# Design review: a minibinder against a Rhodohalobacter GIY-YIG nuclease family protein

The target is a GIY-YIG nuclease family protein from Rhodohalobacter.

Target sequence: MGMKRNRHIYHVYILTNRHHTVLYIGMTGKGLFRIKEHIDKVNPGFIKKYNVNKLIYMERFTEVTDAIAREKQLKKWSRKKKEWLIGKDNPEWENLFLKYTKSN

Starting binder: EDNENEPITFEFVGGATVTFKPGSPPDVLIEAAEAAIDAFNEAVAAGASRRRLRRMRRKLRRLLRRLERLGGPQFRRVIRRIRRLL

Modelled complex:
Amino acid sequence: MGMKRNRHIYHVYILTNRHHTVLYIGMTGKGLFRIKEHIDKVNPGFIKKYNVNKLIYMERFTEVTDAIAREKQLKKWSRKKKEWLIGKDNPEWENLFLKYTKSN
Amino acid sequence: EDNENEPITFEFVGGATVTFKPGSPPDVLIEAAEAAIDAFNEAVAAGASRRRLRRMRRKLRRLLRRLERLGGPQFRRVIRRIRRLL
């Protein structure tokens, strides 16, 4: 199919700080490269205080209801289970913003 | 029950979490302890139940014991802050 895609893409994502002590789970319908702007709006006080701005995990969805359900599920998981999930795809906890952009 | 090597996790309203991991460098431990204090104060301000606050205080006591066992002047301020919550 050669048609342009016009449907919405949703991401469920996990953020951490420099020391990996904080995990924050969120969801957005914005594009991948605009997740940083969205993050600054959802919890500016806590996110700013602990610099929770390192993107270490994300999942892509085409249906908002699936993304919402996944976000709720992940928020209920233990810290250990979240770490297991992150480690499957990103064992080094690399900053995915740097990986997908030329900023490193 | 109180495994000194077991991490201690605190939850913020909205599902963010902070974890204190024994064996981390002192600045990492201090940051985690300060975030745990913030999580507790947030819960109080949000009107958390007595049961939830008791559970969080039990976690703060575990955290306090770890910091006291480590010792050192870099932990004195955060230790005093935790003691005031208990």
């Amino acid at each position: 199919m050669g048609m342009k895609r016009n449907r919405h893409i949703y991401h469920v994502y996990i953020l951490t700080n420099r020391h990996h002590t904080v995990l924050y789970i969120g969801m957005t319908g914005k594009g991948l490269f605009r997740i940083k702007e969205h993050i600054d709006k959802v919890n500016p006080g806590f996110i700013k205080k602990y610099n929770v701005n390192k993107l270490i995990y994300m999942e892509r969805f085409t249906e908002v209801t699936d993304a919402i359900a996944r976000e709720k599920q992940l928020k209920k998981w233990s810290r250990k289970k979240k770490e297991w999930l992150i480690g499957k795809d990103n064992p080094e906890w690399e900053n995915l913003f740097l990986k997908y952009t030329k900023s490193n | 029950e109180d495994n000194e090597n077991e991490p201690i996790t605190f939850e913020f309203v909205g599902g963010a979490t902070v974890t204190f991991k024994p064996g981390s460098p002192p600045d990492v431990l201090i940051e985690a302890a300060e975030a745990a204090i913030d999580a507790f104060n947030e819960a109080v301000a949000a009107g958390a139940s007595r049961r939830r606050l008791r559970r969080m205080r039990r976690k703060l006591r575990r955290l306090l014991r770890r910091l006291e066992r480590l010792g050192g002047p870099q932990f004195r301020r955060v230790i005093r802050r935790i003691r005031r919550l208990l």

All structures and binding outcomes here are computed predictions, not measurements.

## Asp38→Tyr

Due to Asp38→Tyr, the binder's predicted interaction is weaker than that of the reference, meaning the best design so far (here, the starting binder). In the binder's first helix, Asp38 forms a salt bridge with target Lys49 and a hydrogen bond with target Tyr50. Tyrosine trades these for packing against both residues and target Phe46, plus a hydrogen bond to the Phe46 backbone. The ring may be too bulky for this site. Only improvements are carried forward, so Asp38 stays.

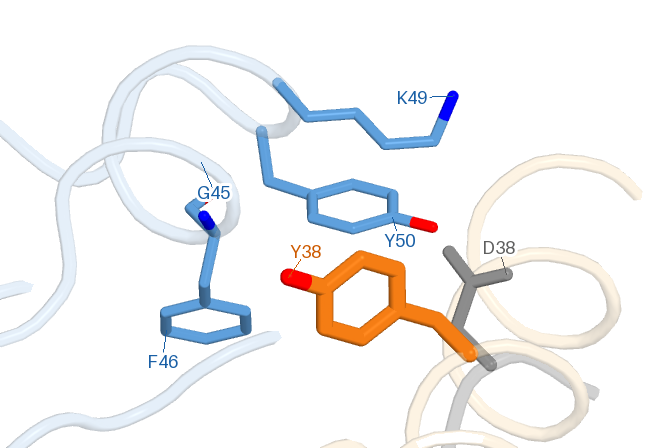
Asp38→Tyr, with the old side chain in gray, the new one in orange, and target Gly45, Phe46, Lys49 and Tyr50 in blue. The close-ups each come from a single predicted structure, whose polar contacts are dashed; the discussion ignores those that don't recur across predictions.

## Asn3→Asp

Applied to this binder, Asn3→Asp is predicted to be roughly neutral for binding. Neither residue at this loop position keeps in touch with the target. A backbone hydrogen bond from binder Gly14 to target Lys75 disappears at no evident cost.

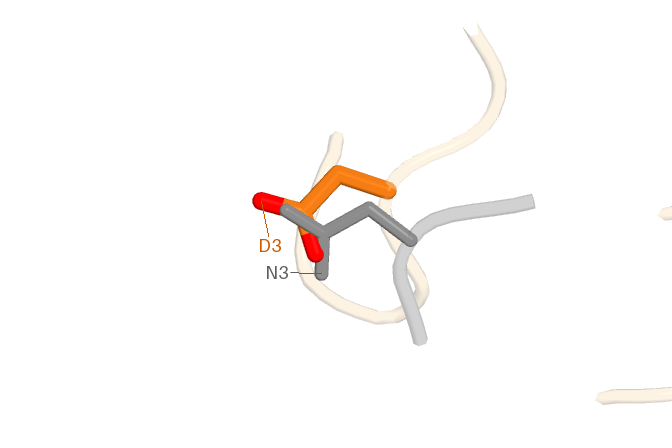
Asn3→Asp, with no target residue near enough to draw.

## Ala32→Leu

The Ala32→Leu mutant is expected to bind far less avidly than the reference. Ala32, in the binder's first helix, rests against target Thr21. With leucine the binder cannot be reliably placed on the target, so crowding is a plausible cause, but there are no contacts to confirm it.

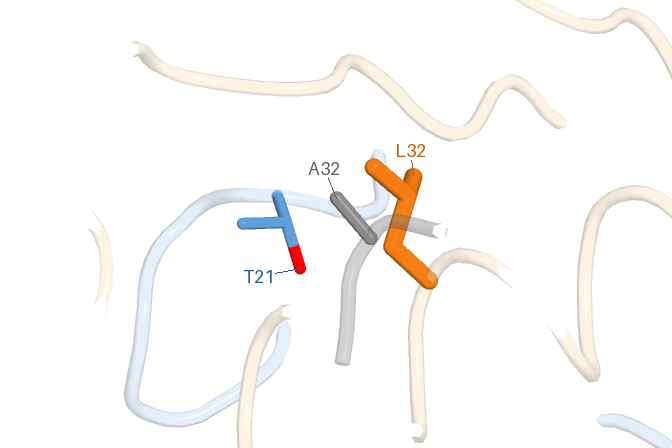
Ala32→Leu beside target Thr21.

## Val28→Asp

The Val28→Asp variant is predicted to bind much less tightly than the reference. Both side chains reach target His19 from the first helix, but with aspartate, binder Glu31 stops packing against that histidine and binder Ala32 loses target Thr21. A carboxylate probably pays heavily for shedding water in a spot that suits nonpolar valine.

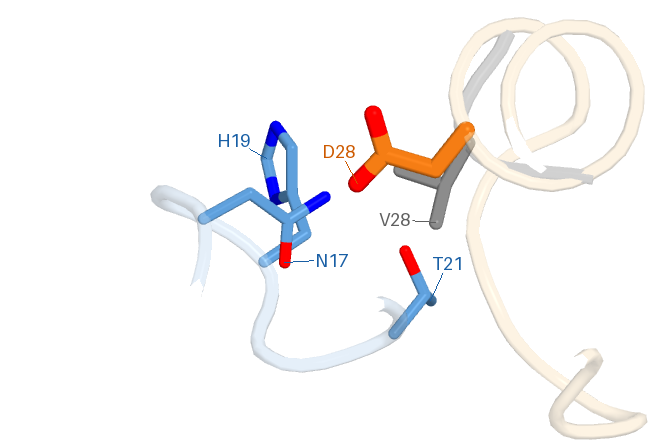
Val28→Asp near target Asn17, His19 and Thr21, with the old binder laid onto the new pose.

## Glu31→Leu

Relative to the reference, Glu31→Leu is predicted to bind worse. From the first helix, Glu31 hydrogen-bonds to target Asn17, His19 and Thr21. Leucine cannot make these bonds and retains only the packing against target Tyr50. Binder Val18 and Ala32 also lose target Thr21, and binder Ala35 loses its backbone hydrogen bond to target Tyr50, suggesting that glutamate helps seat the helix.

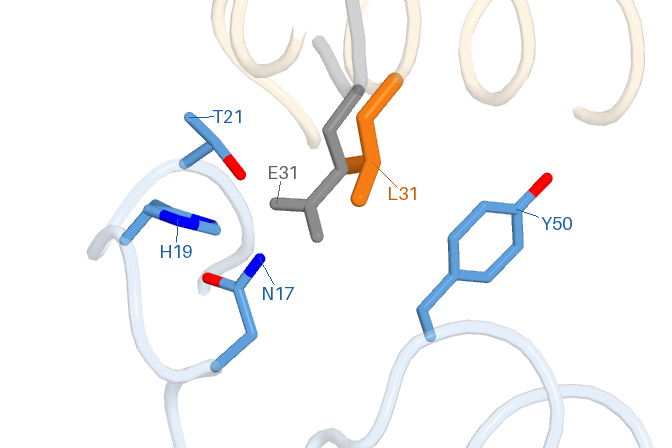
Glu31→Leu among target Asn17, His19, Thr21 and Tyr50.

## Lys21→Phe

Note that Lys21→Phe is expected to strengthen the complex. Lys21, in a binder loop, makes a salt bridge with target Glu83 but lies close to the like charge of target Arg79. Phenylalanine instead lies against target Arg79 and Thr21. Replacing repulsion with packing apparently outweighs the lost salt bridge. Elsewhere, binder Glu31 gives up its packing with target His19 and its hydrogen bond to target Thr21, and binder Ala32 no longer reaches that threonine. The Phe21 design becomes the reference.

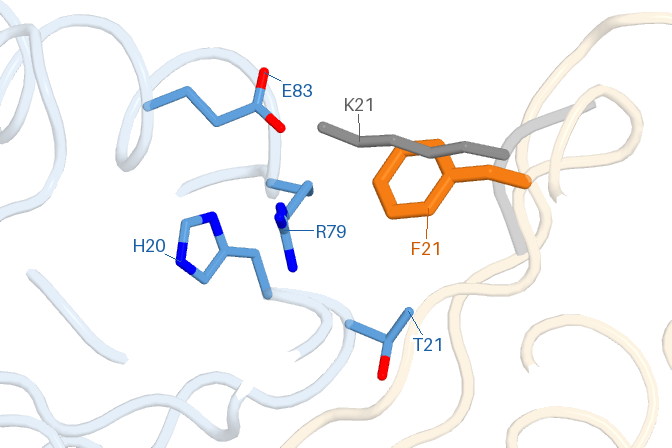
Lys21→Phe with target His20, Thr21, Arg79 and Glu83.

## Ala32→Val

Due to Ala32→Val, the modelled interaction is reinforced. Ala32 has no lasting target contact in this reference, and valine restores the one with target Thr21. Binder Ala16 gains packing with target Tyr24, while binder Glu31 loses its hydrogen bond to target Asn17. Valine seems to fill a small gap that leucine may overfill, although the leucine round lacks Phe21. The reference now carries Lys21→Phe/Ala32→Val.

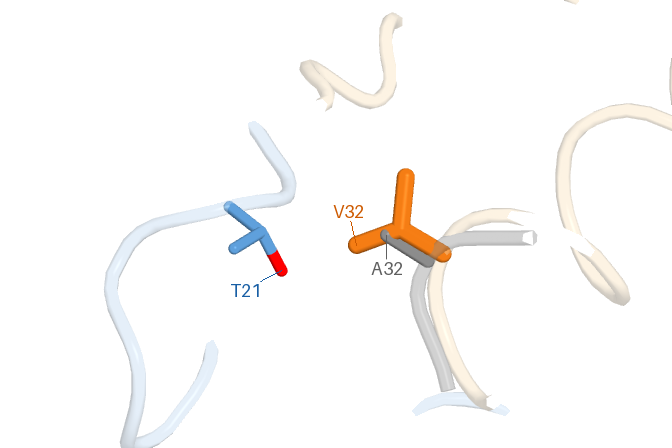
Ala32→Val beside target Thr21.

## Phe21→Arg

In this binder, Phe21→Arg is predicted to be highly detrimental to binding. The ring's packing against target Thr21 and Arg79 gives way to the arrangement seen with lysine: a salt bridge to target Glu83 and a positive charge beside Arg79. Again the bridge appears not to compensate. Binder Phe12 also loses contact with target Tyr50.

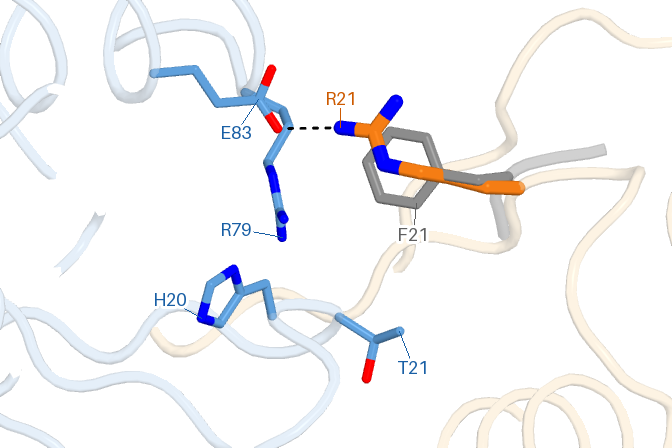
Phe21→Arg with target His20, Thr21, Arg79 and Glu83.

## Asp38→Trp

The Asp38→Trp mutant is expected to bind less avidly than the reference. Tryptophan covers target Gly45, Phe46 and Lys49, forfeiting aspartate's salt bridge and hydrogen bond. Target Tyr50 gains contacts with binder Glu31 and Ala35 but loses binder Phe12. As with tyrosine, a large ring may disturb how the helix sits.

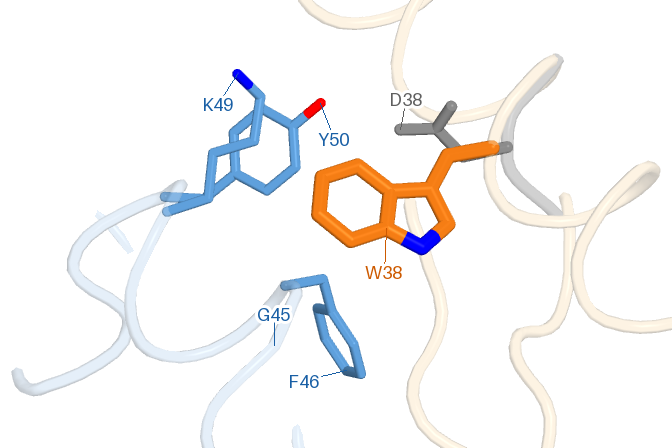
Asp38→Trp with target Gly45, Phe46, Lys49 and Tyr50.

## Phe21→Asn

The Phe21→Asn variant is predicted to bind far less tightly than the reference. Asparagine finds no stable partner where the ring meets target Thr21 and Arg79, and binder Phe12 loses target Tyr50. Gains elsewhere, including a hydrogen bond from binder Thr19 to target Arg79, do not make up the difference. Since asparagine is uncharged, phenylalanine's advantage likely involves packing, beyond simply avoiding repulsion.

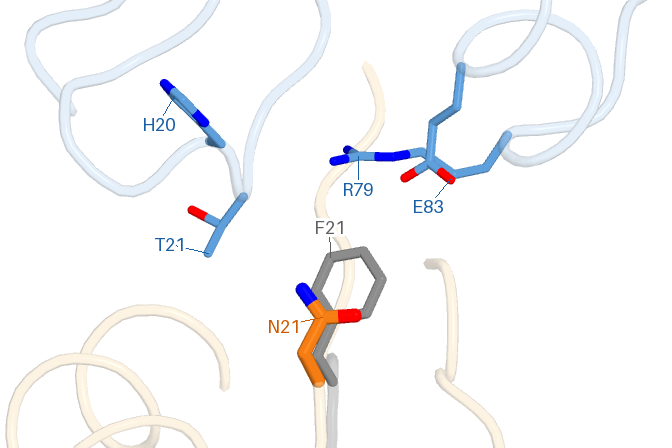
Phe21→Asn with target His20, Thr21, Arg79 and Glu83.

## Asp38→Ser

Relative to the reference, Asp38→Ser is computed to bind about the same. Serine only grazes target Lys49 and Tyr50, so aspartate's polar bonds to them look dispensable. That points to bulk as the likelier problem with the two aromatic swaps. The reference keeps Asp38.

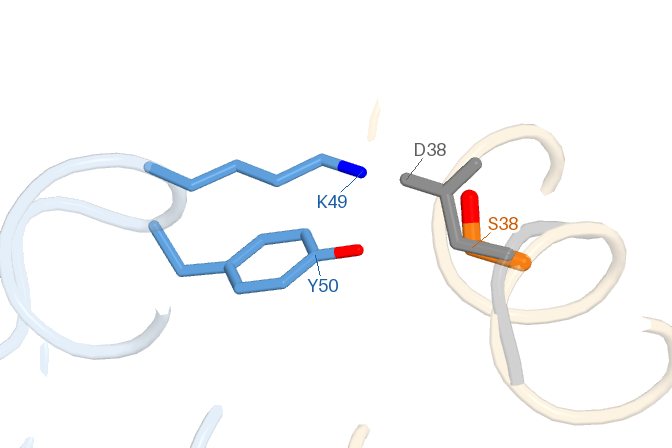
Asp38→Ser beside target Lys49 and Tyr50.

## Thr19→Ala

Note that Thr19→Ala is expected to weaken the complex greatly. This position in the binder's second strand keeps its backbone pairing with target Thr21, and alanine even adds a contact with target Arg79, though binder Phe12 loses target Tyr50. The local contacts do not explain so large a drop. Threonine's greater preference for β-strands may matter.

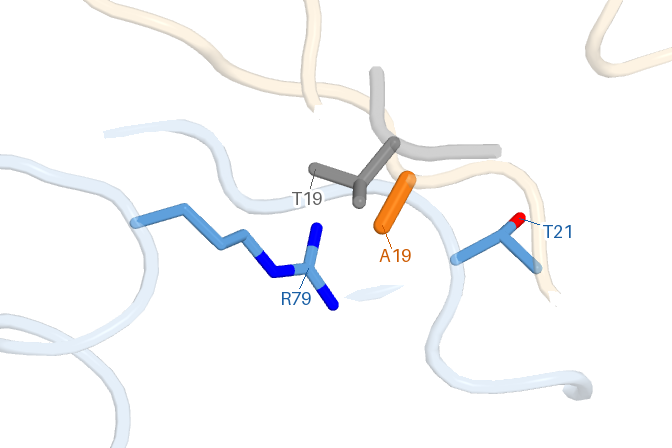
Thr19→Ala beside target Thr21 and Arg79.

## Phe12→Lys

Due to Phe12→Lys, the predicted interaction is severely undermined. From the binder's first strand, Phe12 meets the rings of target Phe46 and Tyr50, whereas lysine meets only Phe46. Binder Gly14 also loses its hydrogen bond to target Lys75, and binder Ala16 its packing with target Tyr24. A flexible, charged side chain probably fits this aromatic patch poorly.

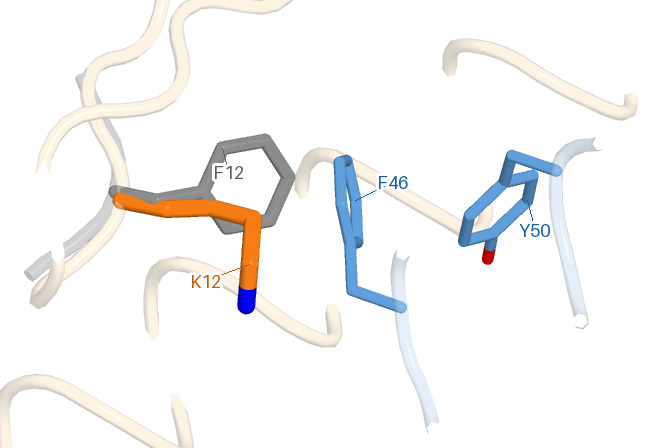
Phe12→Lys beside target Phe46 and Tyr50.

## Phe12→Tyr

Applied to this binder, Phe12→Tyr is predicted to be detrimental to binding. The ring stays against target Phe46 but leaves target Tyr50, which picks up contacts with binder Glu31 and Ala35. The penalty is smaller than for lysine, suggesting that the ring helps but the added hydroxyl is hard to accommodate.

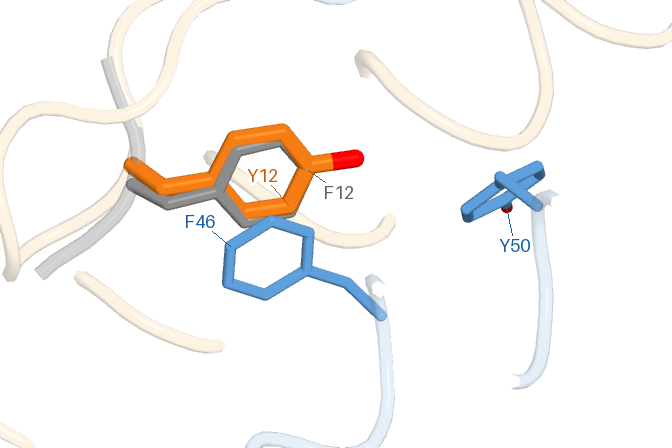
Phe12→Tyr beside target Phe46 and Tyr50.

## Val28→Ala

The Val28→Ala mutant is expected to bind less avidly than the reference. Alanine still touches target His19, presumably with less nonpolar surface, and binder Phe12 loses target Tyr50. A new salt bridge from binder Asp27 to target Arg18 and a hydrogen bond from binder Glu31 to target Asn17 do not offset the change.

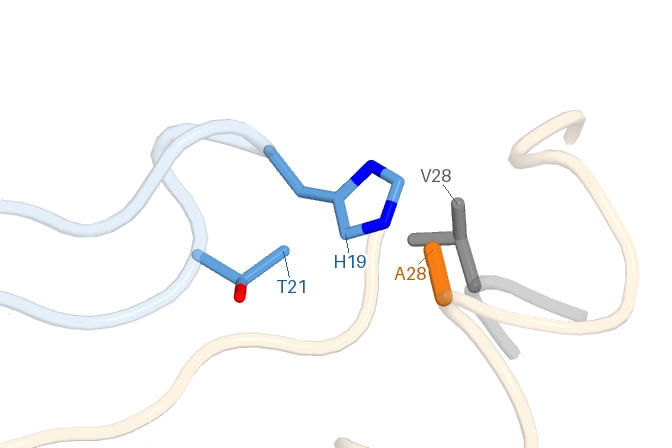
Val28→Ala beside target His19 and Thr21.

## Val28→Ser

The Val28→Ser variant is modelled as binding much less tightly than the reference. Serine keeps the contact with target His19 and brings the same two polar gains as alanine, yet fares worse. Together with the aspartate round, this suggests that shrinking the side chain costs something and making it polar costs more.

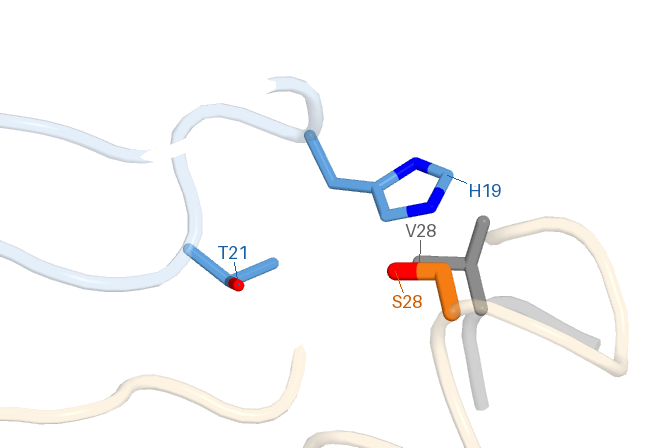
Val28→Ser beside target His19 and Thr21.

## Ala16→Trp

Relative to the reference, Ala16→Trp is predicted to bind far worse. Ala16, in the binder's second strand, nestles against target Tyr24 and Phe46. Tryptophan additionally reaches target Val22, Ile47 and Val52, while target Tyr50 exchanges binder Phe12 for binder Glu31. Despite its wider reach, the large ring may wedge the strand out of its preferred position.

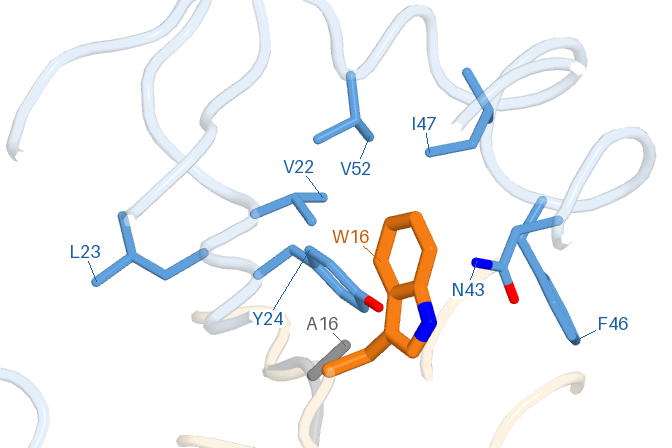
Ala16→Trp among target Val22, Tyr24, Phe46, Ile47 and Val52.

## Leu85→Val

Note that Leu85→Val is expected to leave the complex essentially unchanged. Neither side chain engages the target from this position in the binder's third helix, which probably explains the indifference. Leu85 stays.

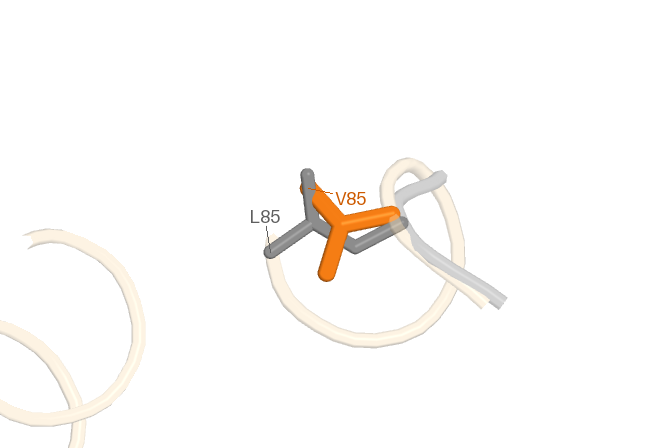
Leu85→Val, with no target residue near enough to draw.

## Phe21→Asp

Due to Phe21→Asp, the computed interaction is sharply weakened. A negative charge might seem a match for target Arg79, but aspartate settles on no target residue. The ring's packing with target Thr21 and Arg79 is gone, as is the contact between binder Phe12 and target Tyr50. This site appears to reward packing over charge pairing.

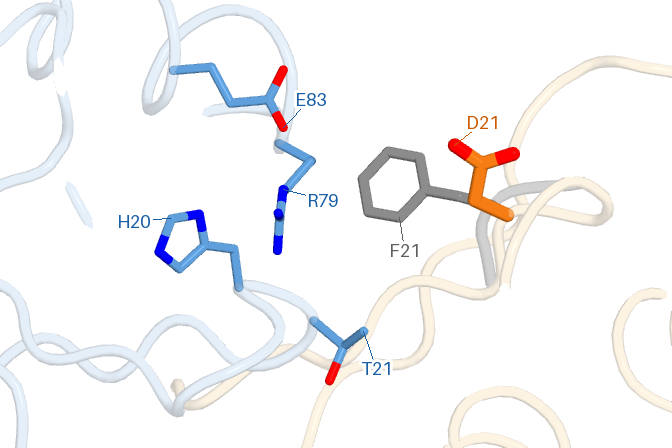
Phe21→Asp with target His20, Thr21, Arg79 and Glu83.

## The resulting design

The best design is Lys21→Phe/Ala32→Val. It is predicted to bind far better than the starting binder, and its interface is modelled with confidence.

Final binder: EDNENEPITFEFVGGATVTFFPGSPPDVLIEVAEAAIDAFNEAVAAGASRRRLRRMRRKLRRLLRRLERLGGPQFRRVIRRIRRLL

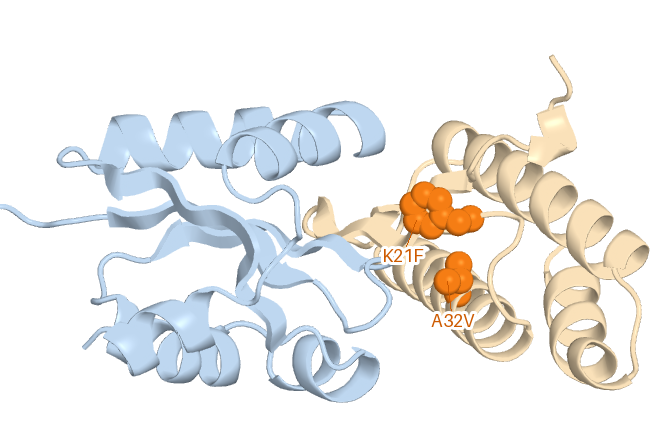
The final complex, with the target in pale blue, the binder in pale orange, and binder Phe21 and Val32 as orange spheres.

## What the predictions favor

The modelled interface is built on strand pairing, with the backbones of binder Thr17 and Thr19 bonding to target Leu23 and Thr21, respectively. Alongside, binder Val18 packs against target Thr21 and Val22, and the binder's Gly14 backbone bonds to target Lys75. In the pairing strand, the predictions favor threonine over alanine at 19 and alanine over tryptophan at 16.

They also favor phenylalanine at two binder positions: 12, against target Phe46 and Tyr50, and 21, against target Thr21 and Arg79. Every charged or polar alternative tried at either does worse, even tyrosine at 12.

On the binder's first helix, the preference is for medium-sized nonpolar side chains at 28 and 32, where valines meet target His19 and Thr21. Glutamate beats leucine at 31 in the starting binder, although it has no steady contact in the final model. Position 38 accepts aspartate or serine, and the swaps at 3 and 85, away from the interface, make little difference.

The predictions argue against charged or polar residues at binder positions 12, 21 and 28, against large rings at 16 and 38, and probably against anything as big as leucine at 32. On this target, an added salt bridge or a broader set of contacts is not enough to improve predicted binding when the side chain's size or polarity does not suit its site.